Nanobody side-chain swaps against a DUF6795 domain-containing protein

The target, a DUF6795 domain-containing protein from Pseudomonadota: MGAFDRLVLFSEVRGTVLKHGAPVAGAELIQKVVWSDNENEIAPQRAVTDEKGAFRFQPITRAAWFLRLIPAQPIMLQKIVIRYEGVEYTAWRHSKNSYDADTELDGRPIRLVCELTSQPDYDGKHYGICRAEVD

The starting nanobody (VHH): QVQLVESGGGLVQAEGSLRLSCLVSGDVSVFAFMGWYRQAPGKQREFVARITYFDKKKYADSVRGRFTISKDNSKKTLYLQMGSLQPEDTAVYYCRLLDFDDYWGQGTQVTVSS

Modelled complex:
Amino acid sequence: MGAFDRLVLFSEVRGTVLKHGAPVAGAELIQKVVWSDNENEIAPQRAVTDEKGAFRFQPITRAAWFLRLIPAQPIMLQKIVIRYEGVEYTAWRHSKNSYDADTELDGRPIRLVCELTSQPDYDGKHYGICRAEVD
Amino acid sequence: QVQLVESGGGLVQAEGSLRLSCLVSGDVSVFAFMGWYRQAPGKQREFVARITYFDKKKYADSVRGRFTISKDNSKKTLYLQMGSLQPEDTAVYYCRLLDFDDYWGQGTQVTVSS
């Protein structure tokens, strides 16, 4: 019941942080979303990679079902950064324009591989050092 | 980098009108919203109006019906048309742009004399 009544501002994210192809434990990730229908700051979410370099973020959602009834084009500006050994990396930047889950990658779950030696670039519509897995 | 430059402030008599402009420079392709805020001497900065990238508008109750927010995407400019101005509207008016980051202009003074 709750999931069908909620607006998804940032879909679930899972991923792995690598350096030279090897898992990076203890890297900090900070997830933020800016929402066009809310002038108040949404508190950033934090995660830390495990021994396999893995991380996850639960979906960021809000209860505002009446907004689904209005023909609107919402904007959620999504950002994830990685901090490791005093260096900050842009992992993900994307503009989500739907309250539906998983629309960032056109219905695919967000599963990222983030190589710290990569230069940031676009991977489809999202920008950063992370690439979305295709499986 | 994004920069915001306000203009159009000045001295006006009560019941008068002013139009504020905010020119956006830098690389901005999308934003959550832009808005106007104001701060009178000795008071906290307060919300005046905002407009989303897709033109959804919201106003503070104190200005509803008197002020109109708009934008021109081709000119990268945000506007605030202020009508029926009262001495209580006297403040420094700030432009704000919220994209992945939060940007503010330097402000423009509006003074409404009785």

The target's site combined strands carrying Lys32, Val34, Leu77, Lys79 and Arg93, a polar, acidic loop from Ser36 to Asn40, and a loop carrying Gln73 and Ile75. The nanobody met it with all three CDRs. Numbering is sequential along each chain and follows no antibody scheme.

All structures and changes in binding described here were computed, and none was checked by experiment. Each trial altered the binder and was compared with the parent, the best design up to that point.

1. The first trial put threonine in place of Phe54 in CDR2 and phenylalanine in place of Leu98 in CDR3. Phe54 had rested against the target's Gln73 and Ile75, and Leu98 against its Val34. The pair ranked far worse than the parent, and no reliable binding arrangement emerged. Losing a ring at 54 or crowding at 98 could have been responsible, but the two swaps could not be separated.

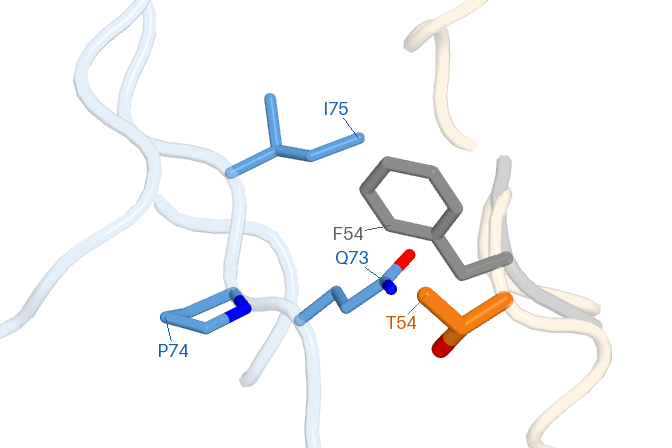
Threonine in place of Phe54 near target Gln73, Pro74 and Ile75, with the old side chain gray, the new one orange and target residues blue. Throughout, dashed lines are the polar contacts of just the one model drawn; the text follows the consensus of the predictions, so the two can differ.

2. Leucine in place of Phe54 changed only the ring that lay on the target's Gln73 and Ile75. It scored below the parent. Leucine still reached Gln73 but lost Ile75, suggesting that a branched aliphatic side chain could not span both as a flat ring did.

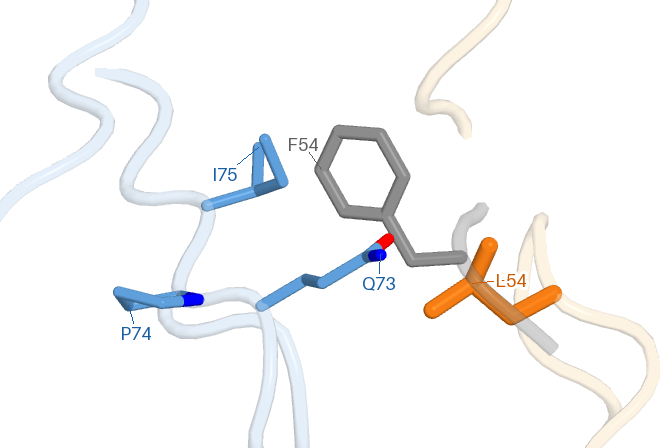
Leucine in place of Phe54, with target Gln73, Pro74 and Ile75.

3. Serine in place of Phe33 in CDR1 came with arginine in place of Leu98. Phe33 had only grazed the target's Ser36, while Leu98 leaned on its Val34. This design ranked better and became the parent. Ser33 likewise just grazed Ser36. Arg98 kept Val34, added packing against Glu39 and hydrogen-bonded to the backbone of Trp35 and Asn38, although the binder's Lys58 lost its salt bridge to Glu39. Arginine plausibly suited this spot by pairing a greasy stem with a tip that donates hydrogen bonds, but the gain belonged to both swaps together.

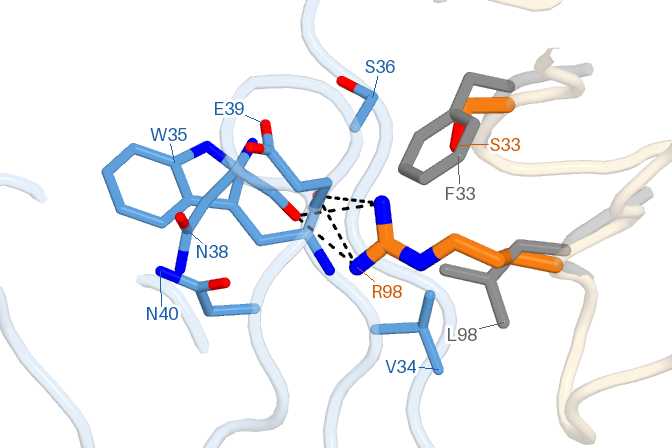
Arginine in place of Leu98 and serine in place of Phe33, with target Val34 through Ser36 and Asn38 through Asn40.

4. Serine in place of Arg98 shortened the side chain that touched the target's Val34, Trp35, Asn38 and Glu39. The predicted effect was strongly negative. The binder sat differently, and Ser98 made only a backbone hydrogen bond to the target's Lys32. Arginine's long reach had probably helped anchor the parent.

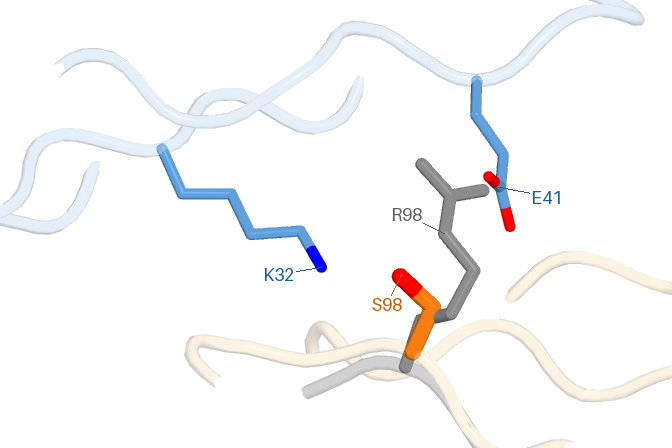
Serine in place of Arg98, with target Lys32 and Glu41.

5. Histidine in place of Arg50 altered a CDR2 residue that formed a salt bridge with the target's Glu39. The variant scored far below the parent. In a changed orientation, His50 hydrogen-bonded to the Glu39 backbone and packed against Asn40. Being shorter and mostly uncharged, histidine was likely a poor partner for the carboxylate.

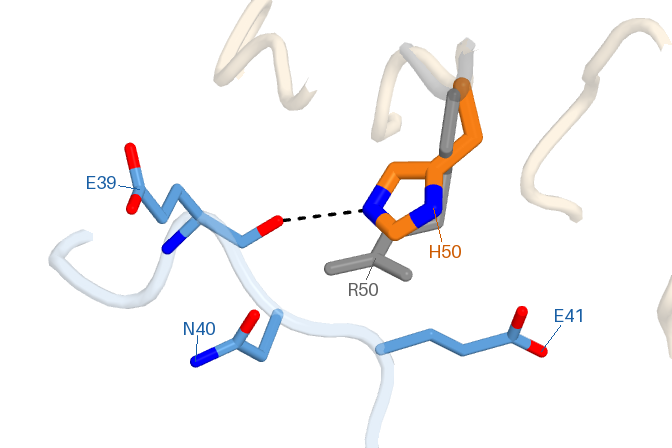
Histidine in place of Arg50, with target Glu39, Asn40 and Glu41.

6. Glutamate in place of Phe54 brought a charge to the position covering the target's Gln73 and Ile75. It was expected to be a weaker binder. Glu54 hardly reached Gln73, and the binder's Thr52 lost contact with Ser36. A new salt bridge from binder Asp101 to target Lys32 apparently did not compensate for the missing ring.

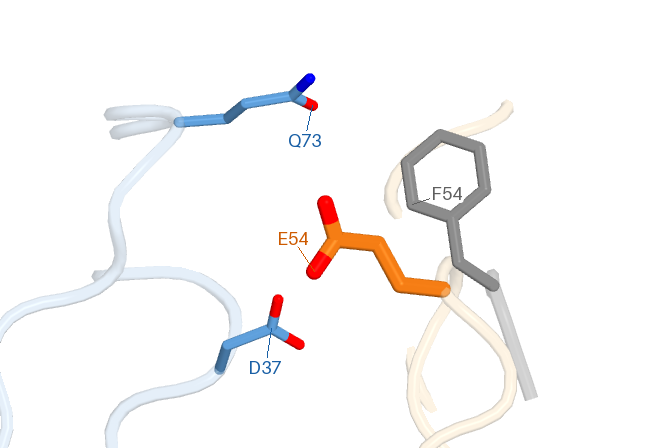
Glutamate in place of Phe54, with target Asp37 and Gln73.

7. Valine in place of Asp99 changed a CDR3 residue that only brushed the target's Val34 and Leu77. It ranked far worse, and the binder could not be placed with confidence. Such slight contacts did not explain the drop, though aspartate may have supported the loop's shape.

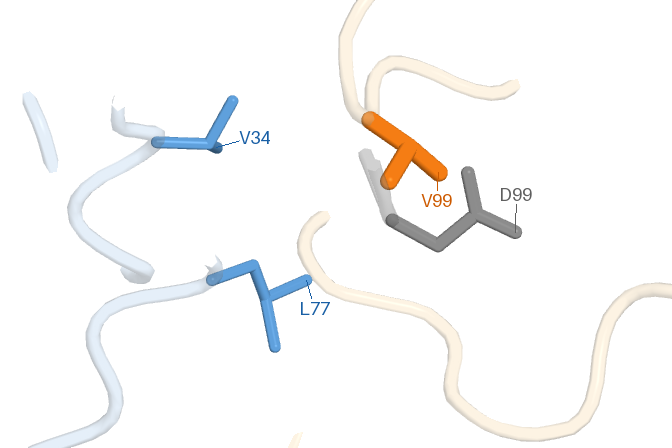
Valine in place of Asp99, with target Val34 and Leu77.

8. Leucine in place of Ala32 enlarged a CDR1 side chain nestled against the target's Ser36 and Leu77. The swap was expected to hurt badly, and it yielded no dependable model of the complex. There was probably little room beyond alanine's methyl group.

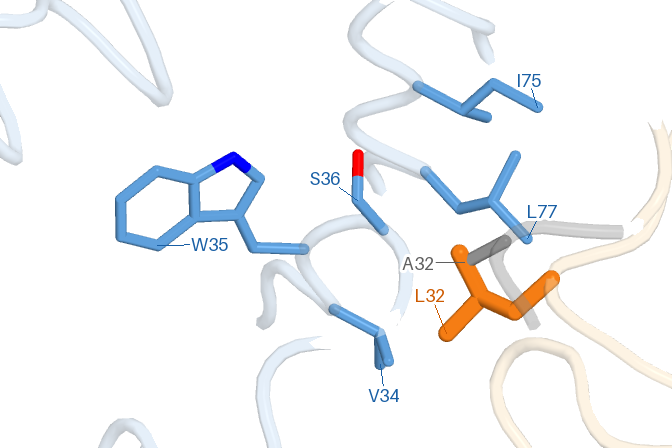
Leucine in place of Ala32, with target Val34, Trp35, Ser36, Ile75 and Leu77.

9. Aspartate in place of Ser33 added a charge where the binder lightly touched the target's Ser36. This scored below the parent. Asp33 formed a salt bridge with the target's Lys32, but with the binder repositioned. The nearby acidic loop may have disfavored another carboxylate in the earlier arrangement.

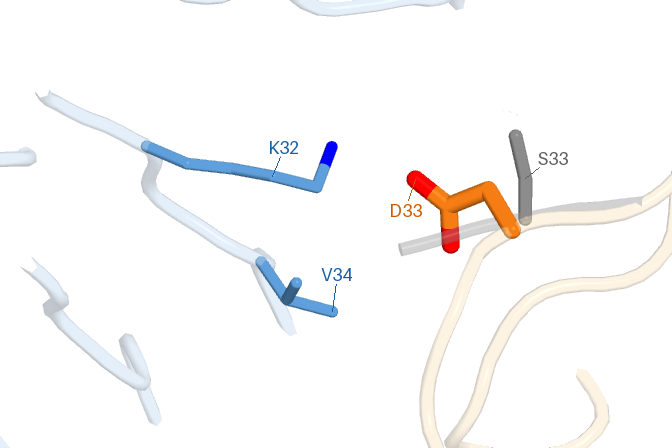
Aspartate in place of Ser33, with target Lys32 and Val34.

10. Glycine in place of Asp101 removed the CDR3 side chain that paired with the target's Lys79. The predicted effect was large and negative, with no convincing bound arrangement. Either the missing charge or a floppier loop could have contributed.

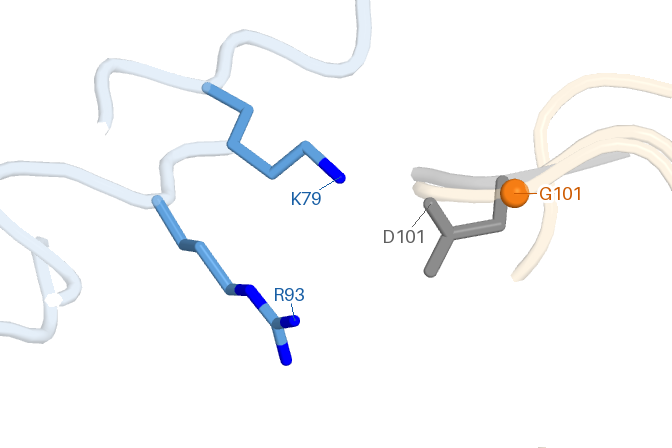
Glycine in place of Asp101, with target Lys79 and Arg93.

11. Histidine in place of Ala32 put a polar ring where a methyl had met the target's Ser36 and Leu77. It ranked worse. His32 held no consistent target contact, and the binder's Phe31 now lay against Ile75, Leu77 and Ser95. Meanwhile, binder Thr52 lost Ser36 and Arg98 lost its hydrogen bond to Trp35. As with leucine, extra bulk seemed to disturb a close fit.

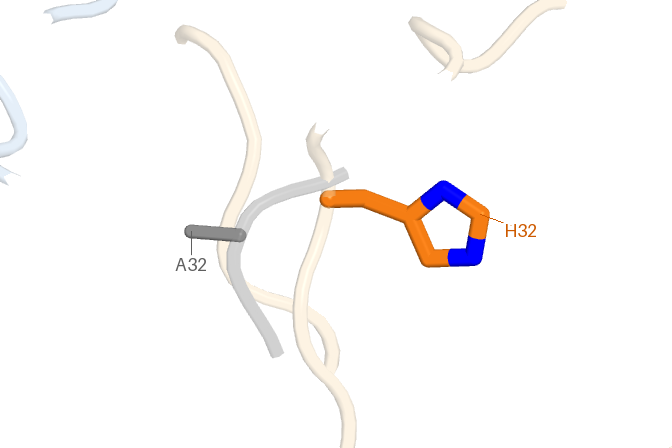
Histidine in place of Ala32, with no target residue near enough to draw.

12. Leucine in place of Asp101 offered a similarly shaped hydrophobic group at the salt bridge to the target's Lys79. It was expected to be a much weaker binder, and its position on the target was uncertain. With glycine also faring badly, this suggested that the acidic group mattered beside the target's basic residues.

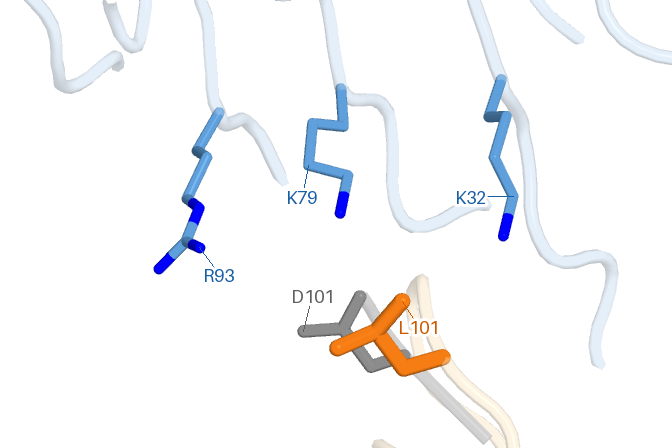
Leucine in place of Asp101, with target Lys32, Lys79 and Arg93.

13. Tryptophan in place of Phe100 enlarged the CDR3 ring lying across the target's Leu77, Gln78, Lys79, Arg93 and His94. It scored above the parent and was carried forward. Trp100 kept all these contacts except His94 and added a hydrogen bond to the Gln78 backbone. The binder's Lys58 regained its salt bridge to Glu39, while Asp101 lost its bridge to Lys79. The indole likely helped by combining a broad face with a hydrogen-bond donor.

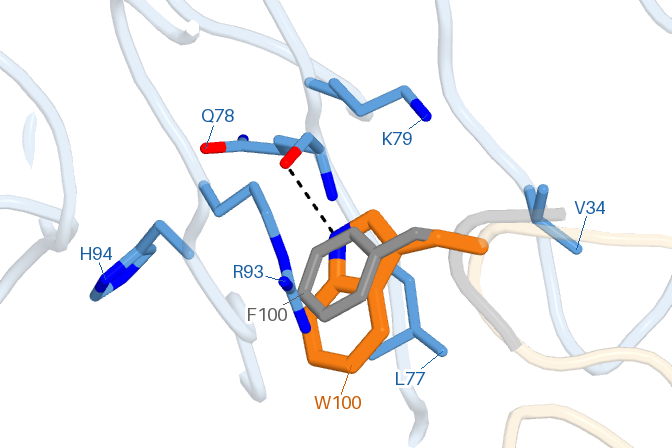
Tryptophan in place of Phe100, with target Val34, Leu77, Gln78, Lys79, Arg93 and His94.

14. Tyrosine in place of Phe54 added a hydroxyl to the ring on the target's Gln73 and Ile75. It ranked about level with the parent and was not kept. Tyr54 made the same two contacts, so the ring seemed to be what counted.

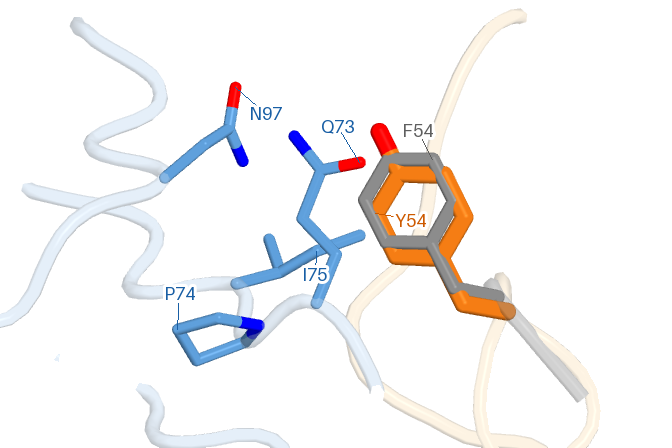
Tyrosine in place of Phe54, with target Gln73, Pro74, Ile75 and Asn97.

15. Threonine in place of Lys57 changed a CDR2 residue with no lasting target contact. It ranked better and was kept. Thr57 also stayed clear of the target, so its contacts offered no explanation.

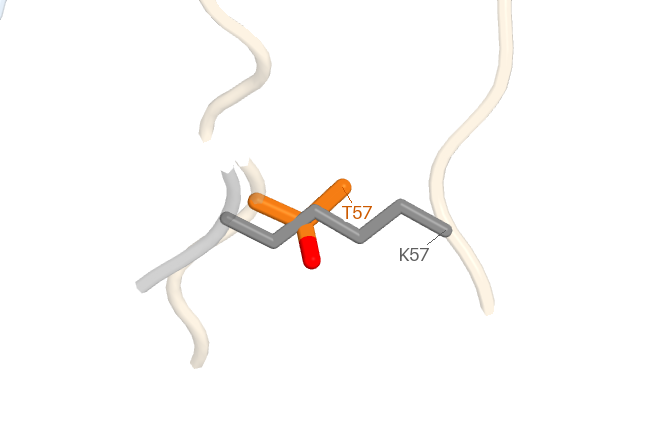
Threonine in place of Lys57, with no target residue near enough to draw.

The best design overall came from trial 15 and carried Ser33, Thr57, Arg98 and Trp100. It ranked far better than the start, with a confidently predicted interface.

Its sequence: QVQLVESGGGLVQAEGSLRLSCLVSGDVSVFASMGWYRQAPGKQREFVARITYFDKTKYADSVRGRFTISKDNSKKTLYLQMGSLQPEDTAVYYCRLRDWDDYWGQGTQVTVSS

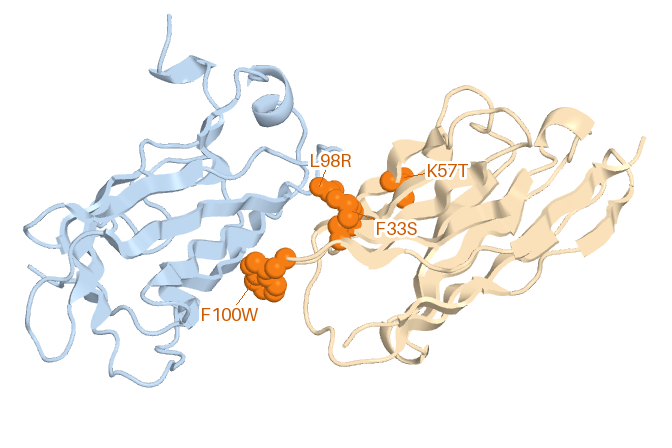
The final complex, with the target pale blue, the binder pale orange and side chains that differ from the start as orange spheres.

For this target, the predictions favored long, positive side chains facing the acidic loop. In the final model, binder Arg50 formed salt bridges with target Asp37 and Glu39, Lys56 with Asp37, and Arg98 with Glu39. Arg98 also packed against Val34 and hydrogen-bonded to the target backbone. Elsewhere they favored aromatic rings: tryptophan at binder position 100, over the target's Leu77 to Lys79 and Arg93, and phenylalanine or tyrosine at 54, over Gln73 and Ile75. Small residues suited binder positions 32 and 33, and threonine was preferred to lysine at 57 for unclear reasons.

The predictions argued against bulk at 32, an acid at 33, non-aromatic residues at 54 and shorter substitutes for Arg50 or Arg98. They also favored keeping the binder's Asp99 and Asp101, even though neither made a steady contact in the final model.